# Reshaping a minibinder against a bacterial lipoprotein

The starting design is a 76-residue helical minibinder. Its first helix lies across the strands of its target, a bacterial lipoprotein, its second meets the target's hydrophobic N-terminal helix, and its third and the following loop flank the strands.

Target: MKKLFLLLLTAFIFIGCSSDDDTIYDFIGTWSGTYEGSDKGDFNFVVASDGKLTGTMHSTVKDENYVITGNVTDTGDLTGVIGTPSDGDFHGTLTREDKKGTGGWTNSVPTPTRAGTWTGAKNKQ

Starting binder: SEDYNERLQALTILVALIIEGPEDKKAKEKAIEMAKELAKDDEDRKYFKSSLENILKSVDDEGIKKIIEELIKILQ

Structure prediction before any mutation:
């Protein structure tokens, strides 16, 4: 694997290393997918052992990157924001059985408000 | 492509370290080490510098902004 991939693995291990394989933890790890609607692109996020979510969205239309922050519950409920809390919303559901996720997003900075849906899956190791 | 996906994943990990950095010195140190490693490759350096500059526009937290600015200097 490339040096960049090895660097990612090292940094990622430290972010999630304290968690056990308890009942919440099918959601812990890295997730990726696509989003679409009035904008479109790709996203990645990391779910930490305490349920904290951090991620990025990349618009393939605008070539822009946005930060996602939020939380995932032990039942797979995902709540979060895009950018600062006033810039947008990123929410949905992660499913334990198939390790997939779906949801919606909004960004109310532009006029008209951009919005759409996202789908994703948990990355394999 | 493989490079696009790897870079987006790397950006996500770096952002996660940046957001934790104001309250977790180990996270900040890892972000700095990651940026120094990325700075060794000219295309990585340019990509991550540009990506962090773009992200900085939408960040309001002063602690997070200071870390991003520090990493941009490393990637110059």
């Amino acid at each position: 694997m490339k040096k960049l991939f090895l660097l990612l693995l090292t940094a990622f291990i430290f972010i999630g290393c304290s968690s056990d394989d308890d009942t919440i933890y099918d959601f812990i790890g890295t997730w990726s997918g696509t989003y679409e609607g009035s904008d479109k692109g790709d996203f990645n996020f990391v779910v930490a052992s305490d349920g904290k979510l951090t991620g990025t969205m990349h618009s393939t239309v605008k070539d822009e990157n946005y930060v996602i922050t939020g939380n995932v519950t032990d039942t797979g409920d995902l709540t979060g924001v895009i950018g600062t809390p006033s810039d947008g919303d990123f929410h949905g559901t992660l499913t334990r059985e198939d390790k997939k996720g779906t949801g919606g997003w909004t960004n109310s900075v532009p006029t008209p408000t951009r919005a759409g849906t996202w789908t994703g899956a948990k990355n394999k190791q | 492509s493989e490079d696009y996906n790897e870079r987006l994943q790397a950006l996500t990990i770096l952002v996660a370290l940046i957001i934790e950095g104001p309250e977790d010195k180990k996270a900040k140190e890892k972000a700095i080490e990651m940026a120094k490693e990325l700075a060794k490759d000219d295309e990585d350096r340019k990509y991550f510098k540009s990506s962090l500059e773009n992200i900085l526009k939408s960040v309001d937290d002063e602690g997070i902004k200071k870390i991003i600015e520090e990493l941009i200097k490393i990637l110059q």

The binder's Tyr4 hydrogen-bonds to target Asp42 and His58, and its Thr12 to target Thr56. Every structure and outcome here is computed, with nothing measured in a lab. Each step modifies the working design, the best so far. Residues belong to the binder unless marked as the target's.

## Step 1

Would p.Tyr4Ser, p.Leu11His and p.Ile13Leu make predicted binding worse or better? Far worse. His11 gains a hydrogen bond to target Thr56, but Ser4 loses the tyrosine's contacts and Leu13 lets go of the target's helix. The blame cannot be divided among them.

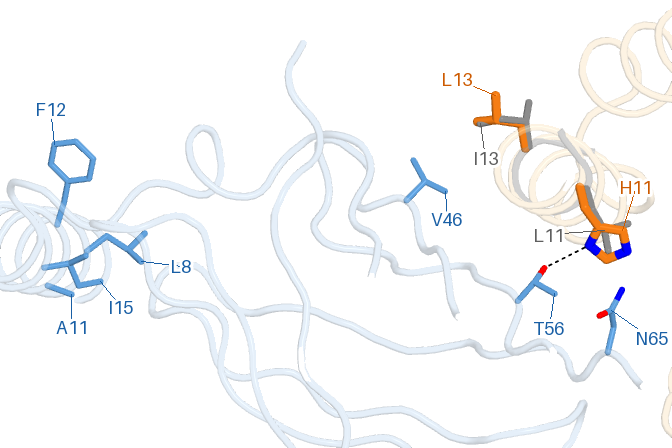
Changes p.Ile13Leu and p.Leu11His, with old side chains gray, new ones orange, and target residues including Leu8, Ala11, Thr56 and Asn65 blue. The close-ups each come from a single predicted structure, whose polar contacts are dashed; some don't hold up in repeat predictions, and the text doesn't count them.

## Step 2

Are p.Leu11Asp, p.Leu38Trp and p.Ser58Ala likely to reinforce the interaction? No, they likely undermine it severely. Leu11 and Leu38 normally rest against target Asn65 and Leu7, respectively. The variant cannot be placed reliably, so contacts cannot explain the loss.

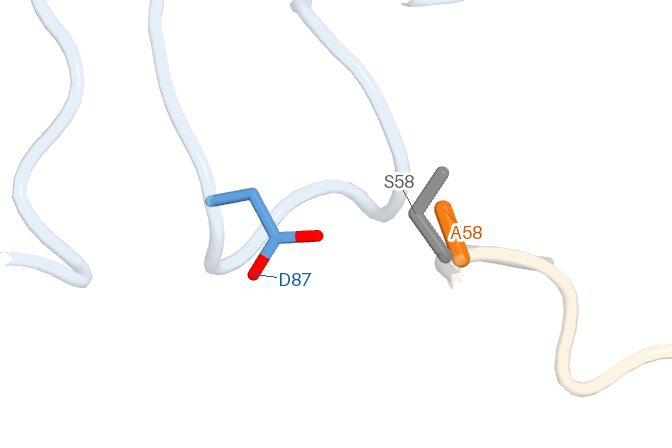
Change p.Ser58Ala near target Asp87, with the variant laid onto the earlier pose.

## Step 3

How does p.Ile55Phe affect the bound state? It is predicted to be greatly destabilised. Phe55 keeps target Val67 but loses target Asn65, as does Leu11, and Tyr4's hydrogen bond to target His58 disappears. The bulkier ring may shift the whole binder.

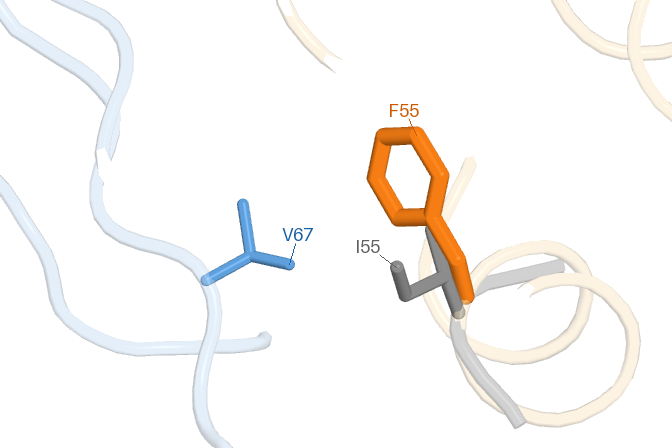
Change p.Ile55Phe beside target Val67, with the old binder laid onto the new pose.

## Step 4

With p.Ala16Ser, p.Ile19Met and p.Asp44Ser, is binding predicted to drop? Yes, it is. Ser16 still touches target Thr54, Met19 trades target Thr69 for target Thr54 and Val67, and position 44 stays peripheral. These contacts reveal no clear culprit.

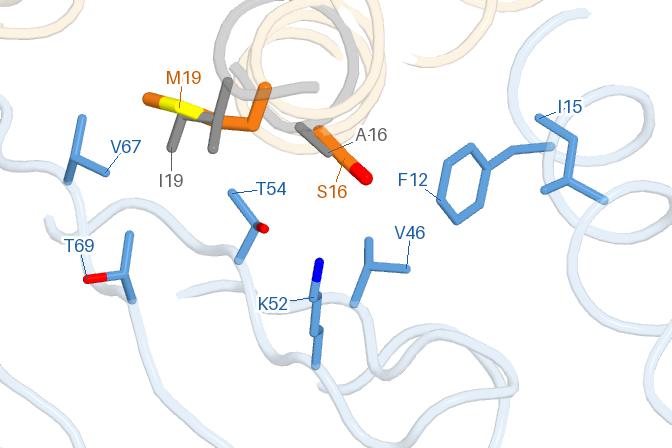
Changes p.Ile19Met and p.Ala16Ser around target Thr54, Val67 and Thr69.

## Step 5

Does p.Asp44Ala enhance binding? No, predicted binding is about the same. Asp44, in the third helix, only grazes target Leu4, so alanine probably has little to lose. The starting sequence remains the working design.

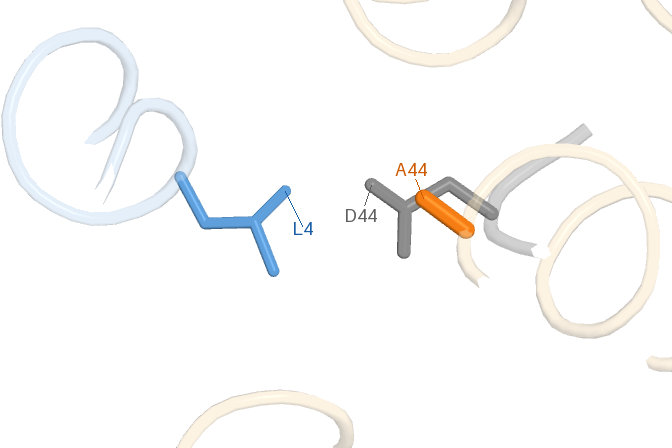
Change p.Asp44Ala near target Leu4.

## Step 6

Would p.Asp60Arg make binding worse or better? Better, by prediction, and it joins the working design. In the loop, Asp60 simply leans on target Thr84. Arg60 forms a salt bridge with target Asp87 and hydrogen-bonds to the target's backbone at Thr84 and Pro85. A long, positive side chain plausibly suits this acidic spot.

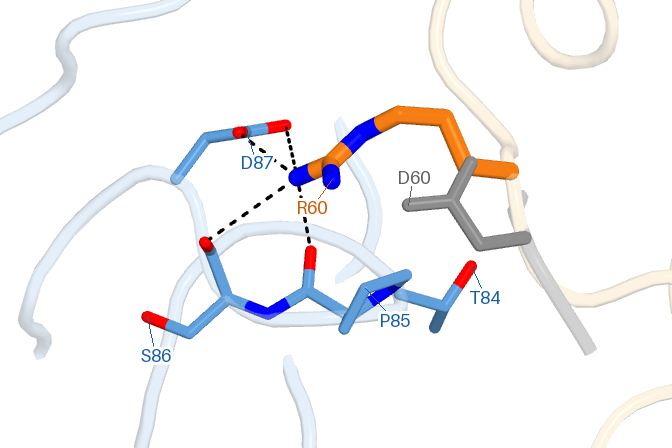
Change p.Asp60Arg beside target Thr84, Pro85, Ser86 and Asp87.

## Step 7

Is p.Tyr4Thr likely to reinforce the interaction? No, it likely undermines it. Positions 4 and 8 both lose touch with target Asp42 and His58. Threonine has a hydroxyl but apparently lacks the reach to use it.

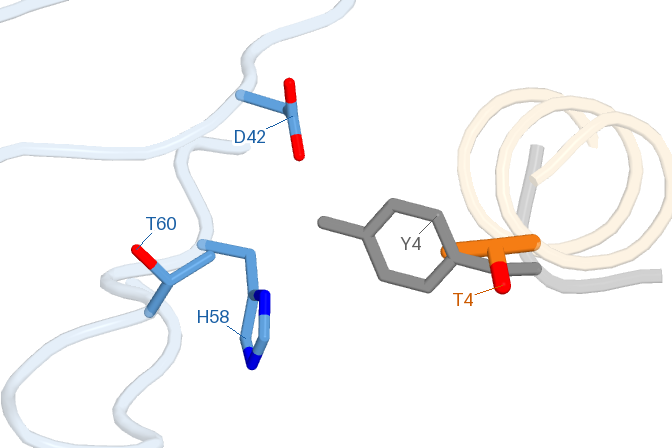
Change p.Tyr4Thr near target Asp42 and His58.

## Step 8

What does p.Tyr4His do to the bound state? The modelled complex is destabilised. His4 still hydrogen-bonds to target Asp42, but loses tyrosine's packing and its bond to target His58. The smaller ring seems only a partial substitute.

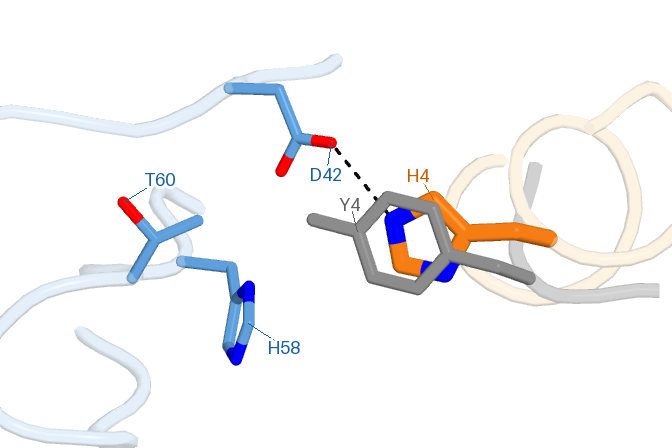
Change p.Tyr4His near target Asp42 and His58.

## Step 9

Suppose p.Glu20Arg is introduced. Is binding predicted to drop? No, it is predicted to rise, and the change is kept. This first-helix position swaps a salt bridge with target Lys52 for one with target Asp50, while Ile55 regains contact with target Val67. These gains apparently outweigh placing arginine near the positive lysine.

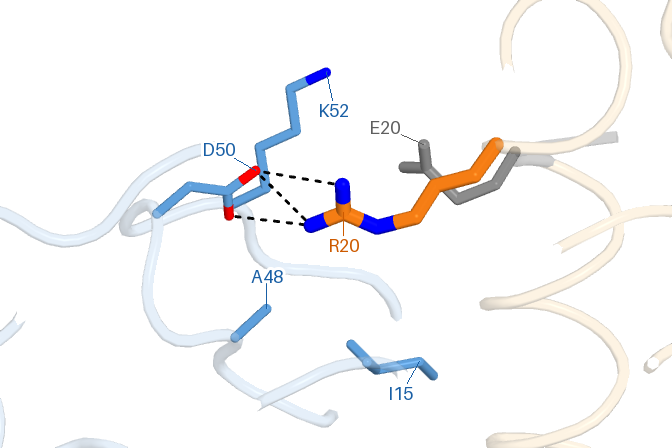
Change p.Glu20Arg beside target Asp50 and Lys52.

## Step 10

Do p.Tyr4Arg, p.Gln9Arg and p.Lys26Glu enhance binding? No, they reduce predicted binding. Arg4 forms a salt bridge with target Asp42, but neither it nor Leu8 holds target His58. Position 9 only brushes the target and position 26 has no lasting contact, so lost packing is a plausible cause.

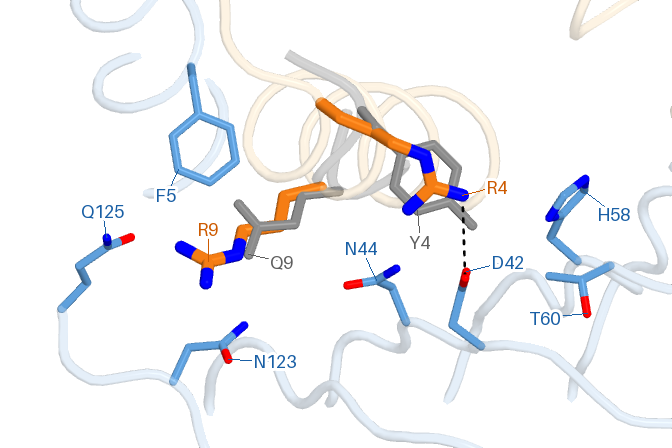
Changes p.Tyr4Arg and p.Gln9Arg around target Asp42, Asn44 and His58.

## Step 11

Would p.Leu8Arg, p.Asn54Asp and p.Asp61Glu make binding worse or better? The prediction is better, and all three are carried forward. Like leucine, Arg8 lies against target His58, but its charged tip adds a salt bridge to target Asp42 and hydrogen bonds to target Thr56. Asp54 keeps the bond to target Asn65's backbone, and Glu61 nestles against target Thr84. Arginine looks well matched to this polar surface, though its contribution is not isolated.

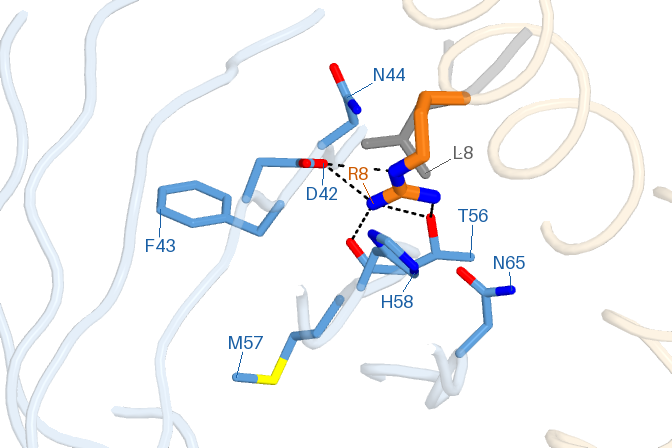
Change p.Leu8Arg among target Asp42, Thr56 and His58.

## Step 12

Are p.Ala16Gly, p.Asp54Asn and p.Lys57Met likely to reinforce the interaction? No, they likely leave it much as it is, and are not kept. Gly16 loosens from target Phe12 and Thr54, and Met57 gives up a salt bridge with target Glu64. New hydrogen bonds from Asn54 and Arg8 to target Asn65 may compensate.

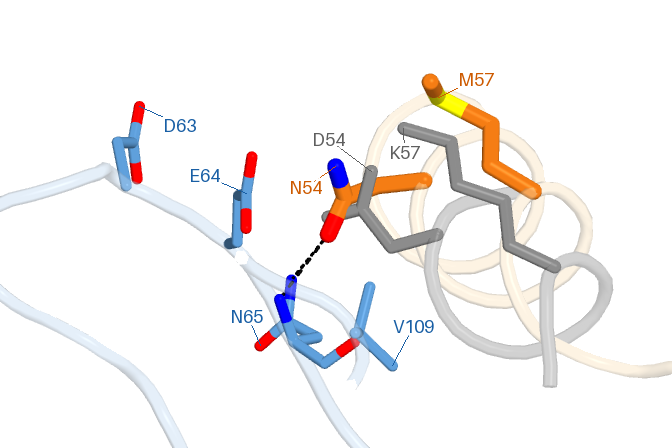
Changes p.Asp54Asn and p.Lys57Met near target Glu64 and Asn65.

## Step 13

How does p.Tyr4Trp affect the bound state? It is predicted to be destabilised. Trp4 finds no stable partner, and Arg8 loses its bonds to target Asp42 and Thr56. The larger ring may fit poorly enough to disturb its neighbour one helical turn away.

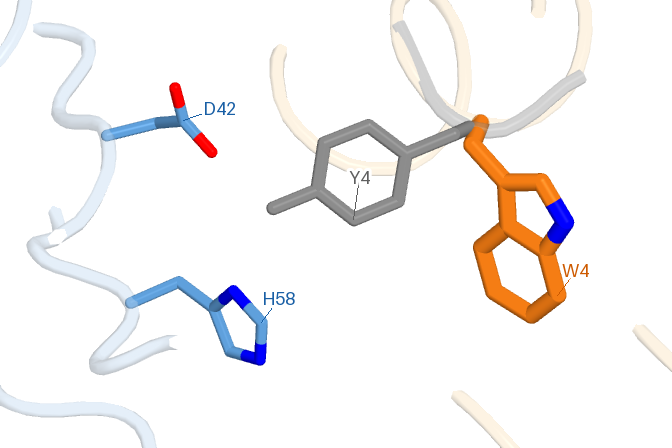
Change p.Tyr4Trp near target Asp42 and His58.

## Step 14

With p.Glu37Ala, is binding predicted to drop? No, it is predicted to stay roughly level, and the working design is unchanged. This second-helix position loses its contact with target Leu4, which seems to contribute little.

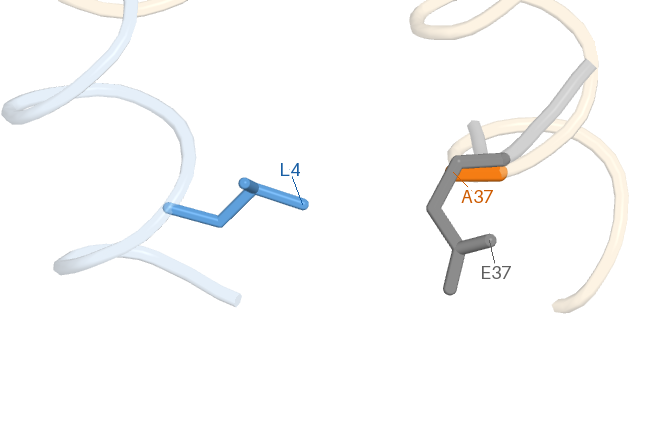
Change p.Glu37Ala near target Leu4.

## Step 15

Do p.Arg8Trp, p.Ser51Leu and p.Lys57Arg enhance binding? No, predicted binding falls sharply. Trp8 covers the target's strands without arginine's polar bonds, Leu51 loses a hydrogen bond to target Asn65, and Arg57 touches target Glu64 without the former salt bridge. Tyr4's hydrogen bonds go too. Added bulk seems a poor replacement for polar pairing.

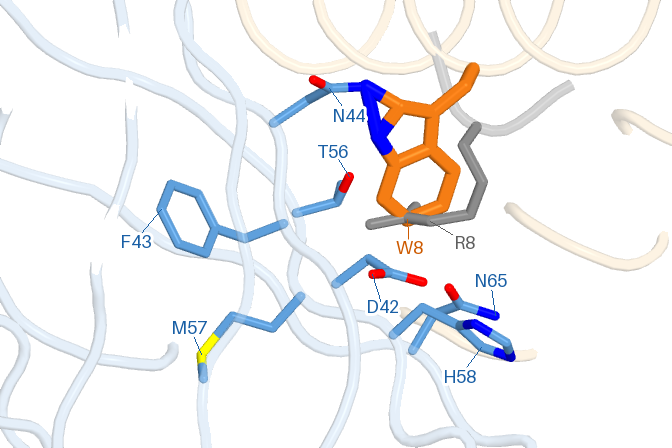
Change p.Arg8Trp among target Asp42, Phe43, Asn44, Thr56 and His58.

## Step 16

Would p.Tyr4Ser, p.Thr12Ser and p.Glu61Asn make predicted binding worse or better? Much worse. Ser12 gains hydrogen bonds to the target's backbone, but Ser4 disengages, Asn61 only skims target Thr84, and Arg8 loses its bonds to target Thr56. Removing tyrosine probably contributes, given the single changes there.

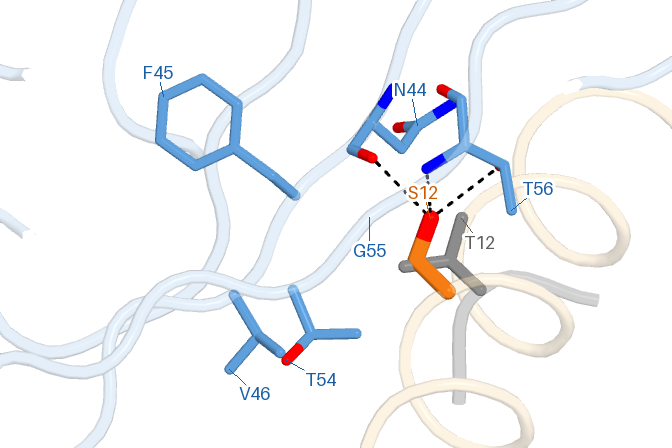
Change p.Thr12Ser among target Asn44, Phe45, Gly55 and Thr56.

## Step 17

Are p.Tyr4His, p.Asp54Ser and p.Ser58Lys likely to reinforce the interaction? No, they likely weaken it. Ser54 hydrogen-bonds to target Glu64, and Lys58 leaves target Thr84 and Asp87 for a salt bridge with that same glutamate. Meanwhile His4 makes no lasting contact and Arg8 loses its bonds to target Thr56, which may outweigh the gains.

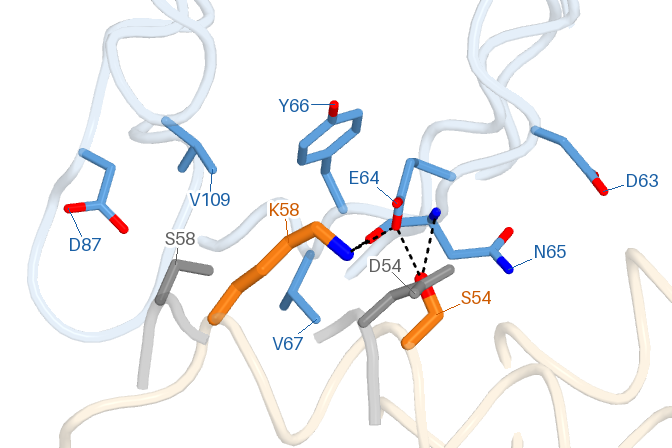
Changes p.Ser58Lys and p.Asp54Ser around target Glu64, Asn65, Tyr66 and Asp87.

## What this target wants

The best design carries p.Asp60Arg, p.Glu20Arg, p.Leu8Arg, p.Asn54Asp and p.Asp61Glu. It is predicted to bind far better than the start, with a confidently modelled interface.

Final binder: SEDYNERRQALTILVALIIRGPEDKKAKEKAIEMAKELAKDDEDRKYFKSSLEDILKSVREEGIKKIIEELIKILQ

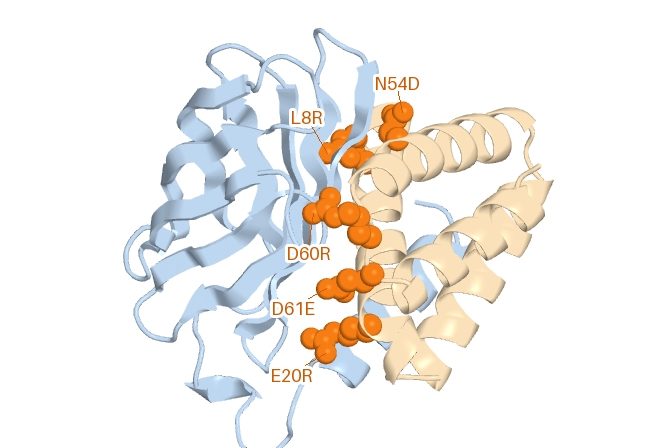
The final complex, with the target pale blue, the binder pale orange and side chains that differ from the start as orange spheres.

The predictions favour tyrosine at position 4, where ring and hydroxyl together appear to fit target Asp42 and His58. Threonine, histidine and tryptophan each do worse alone, and serine and arginine do worse in combinations.

They also favour arginines facing the target's aspartates: position 60 for target Asp87, position 20 for target Asp50 and, less certainly, position 8 for target Asp42. Between these, the best design keeps modestly sized side chains against the strands, including Leu11, Thr12, Val15, Ile19 and Ile55.

Positions 37 and 44 tolerate alanine. The changes to avoid, by these predictions, are replacing Tyr4, putting a bulky ring at position 55, and trading the polar bonds of positions 8, 51 and 57 together for packing.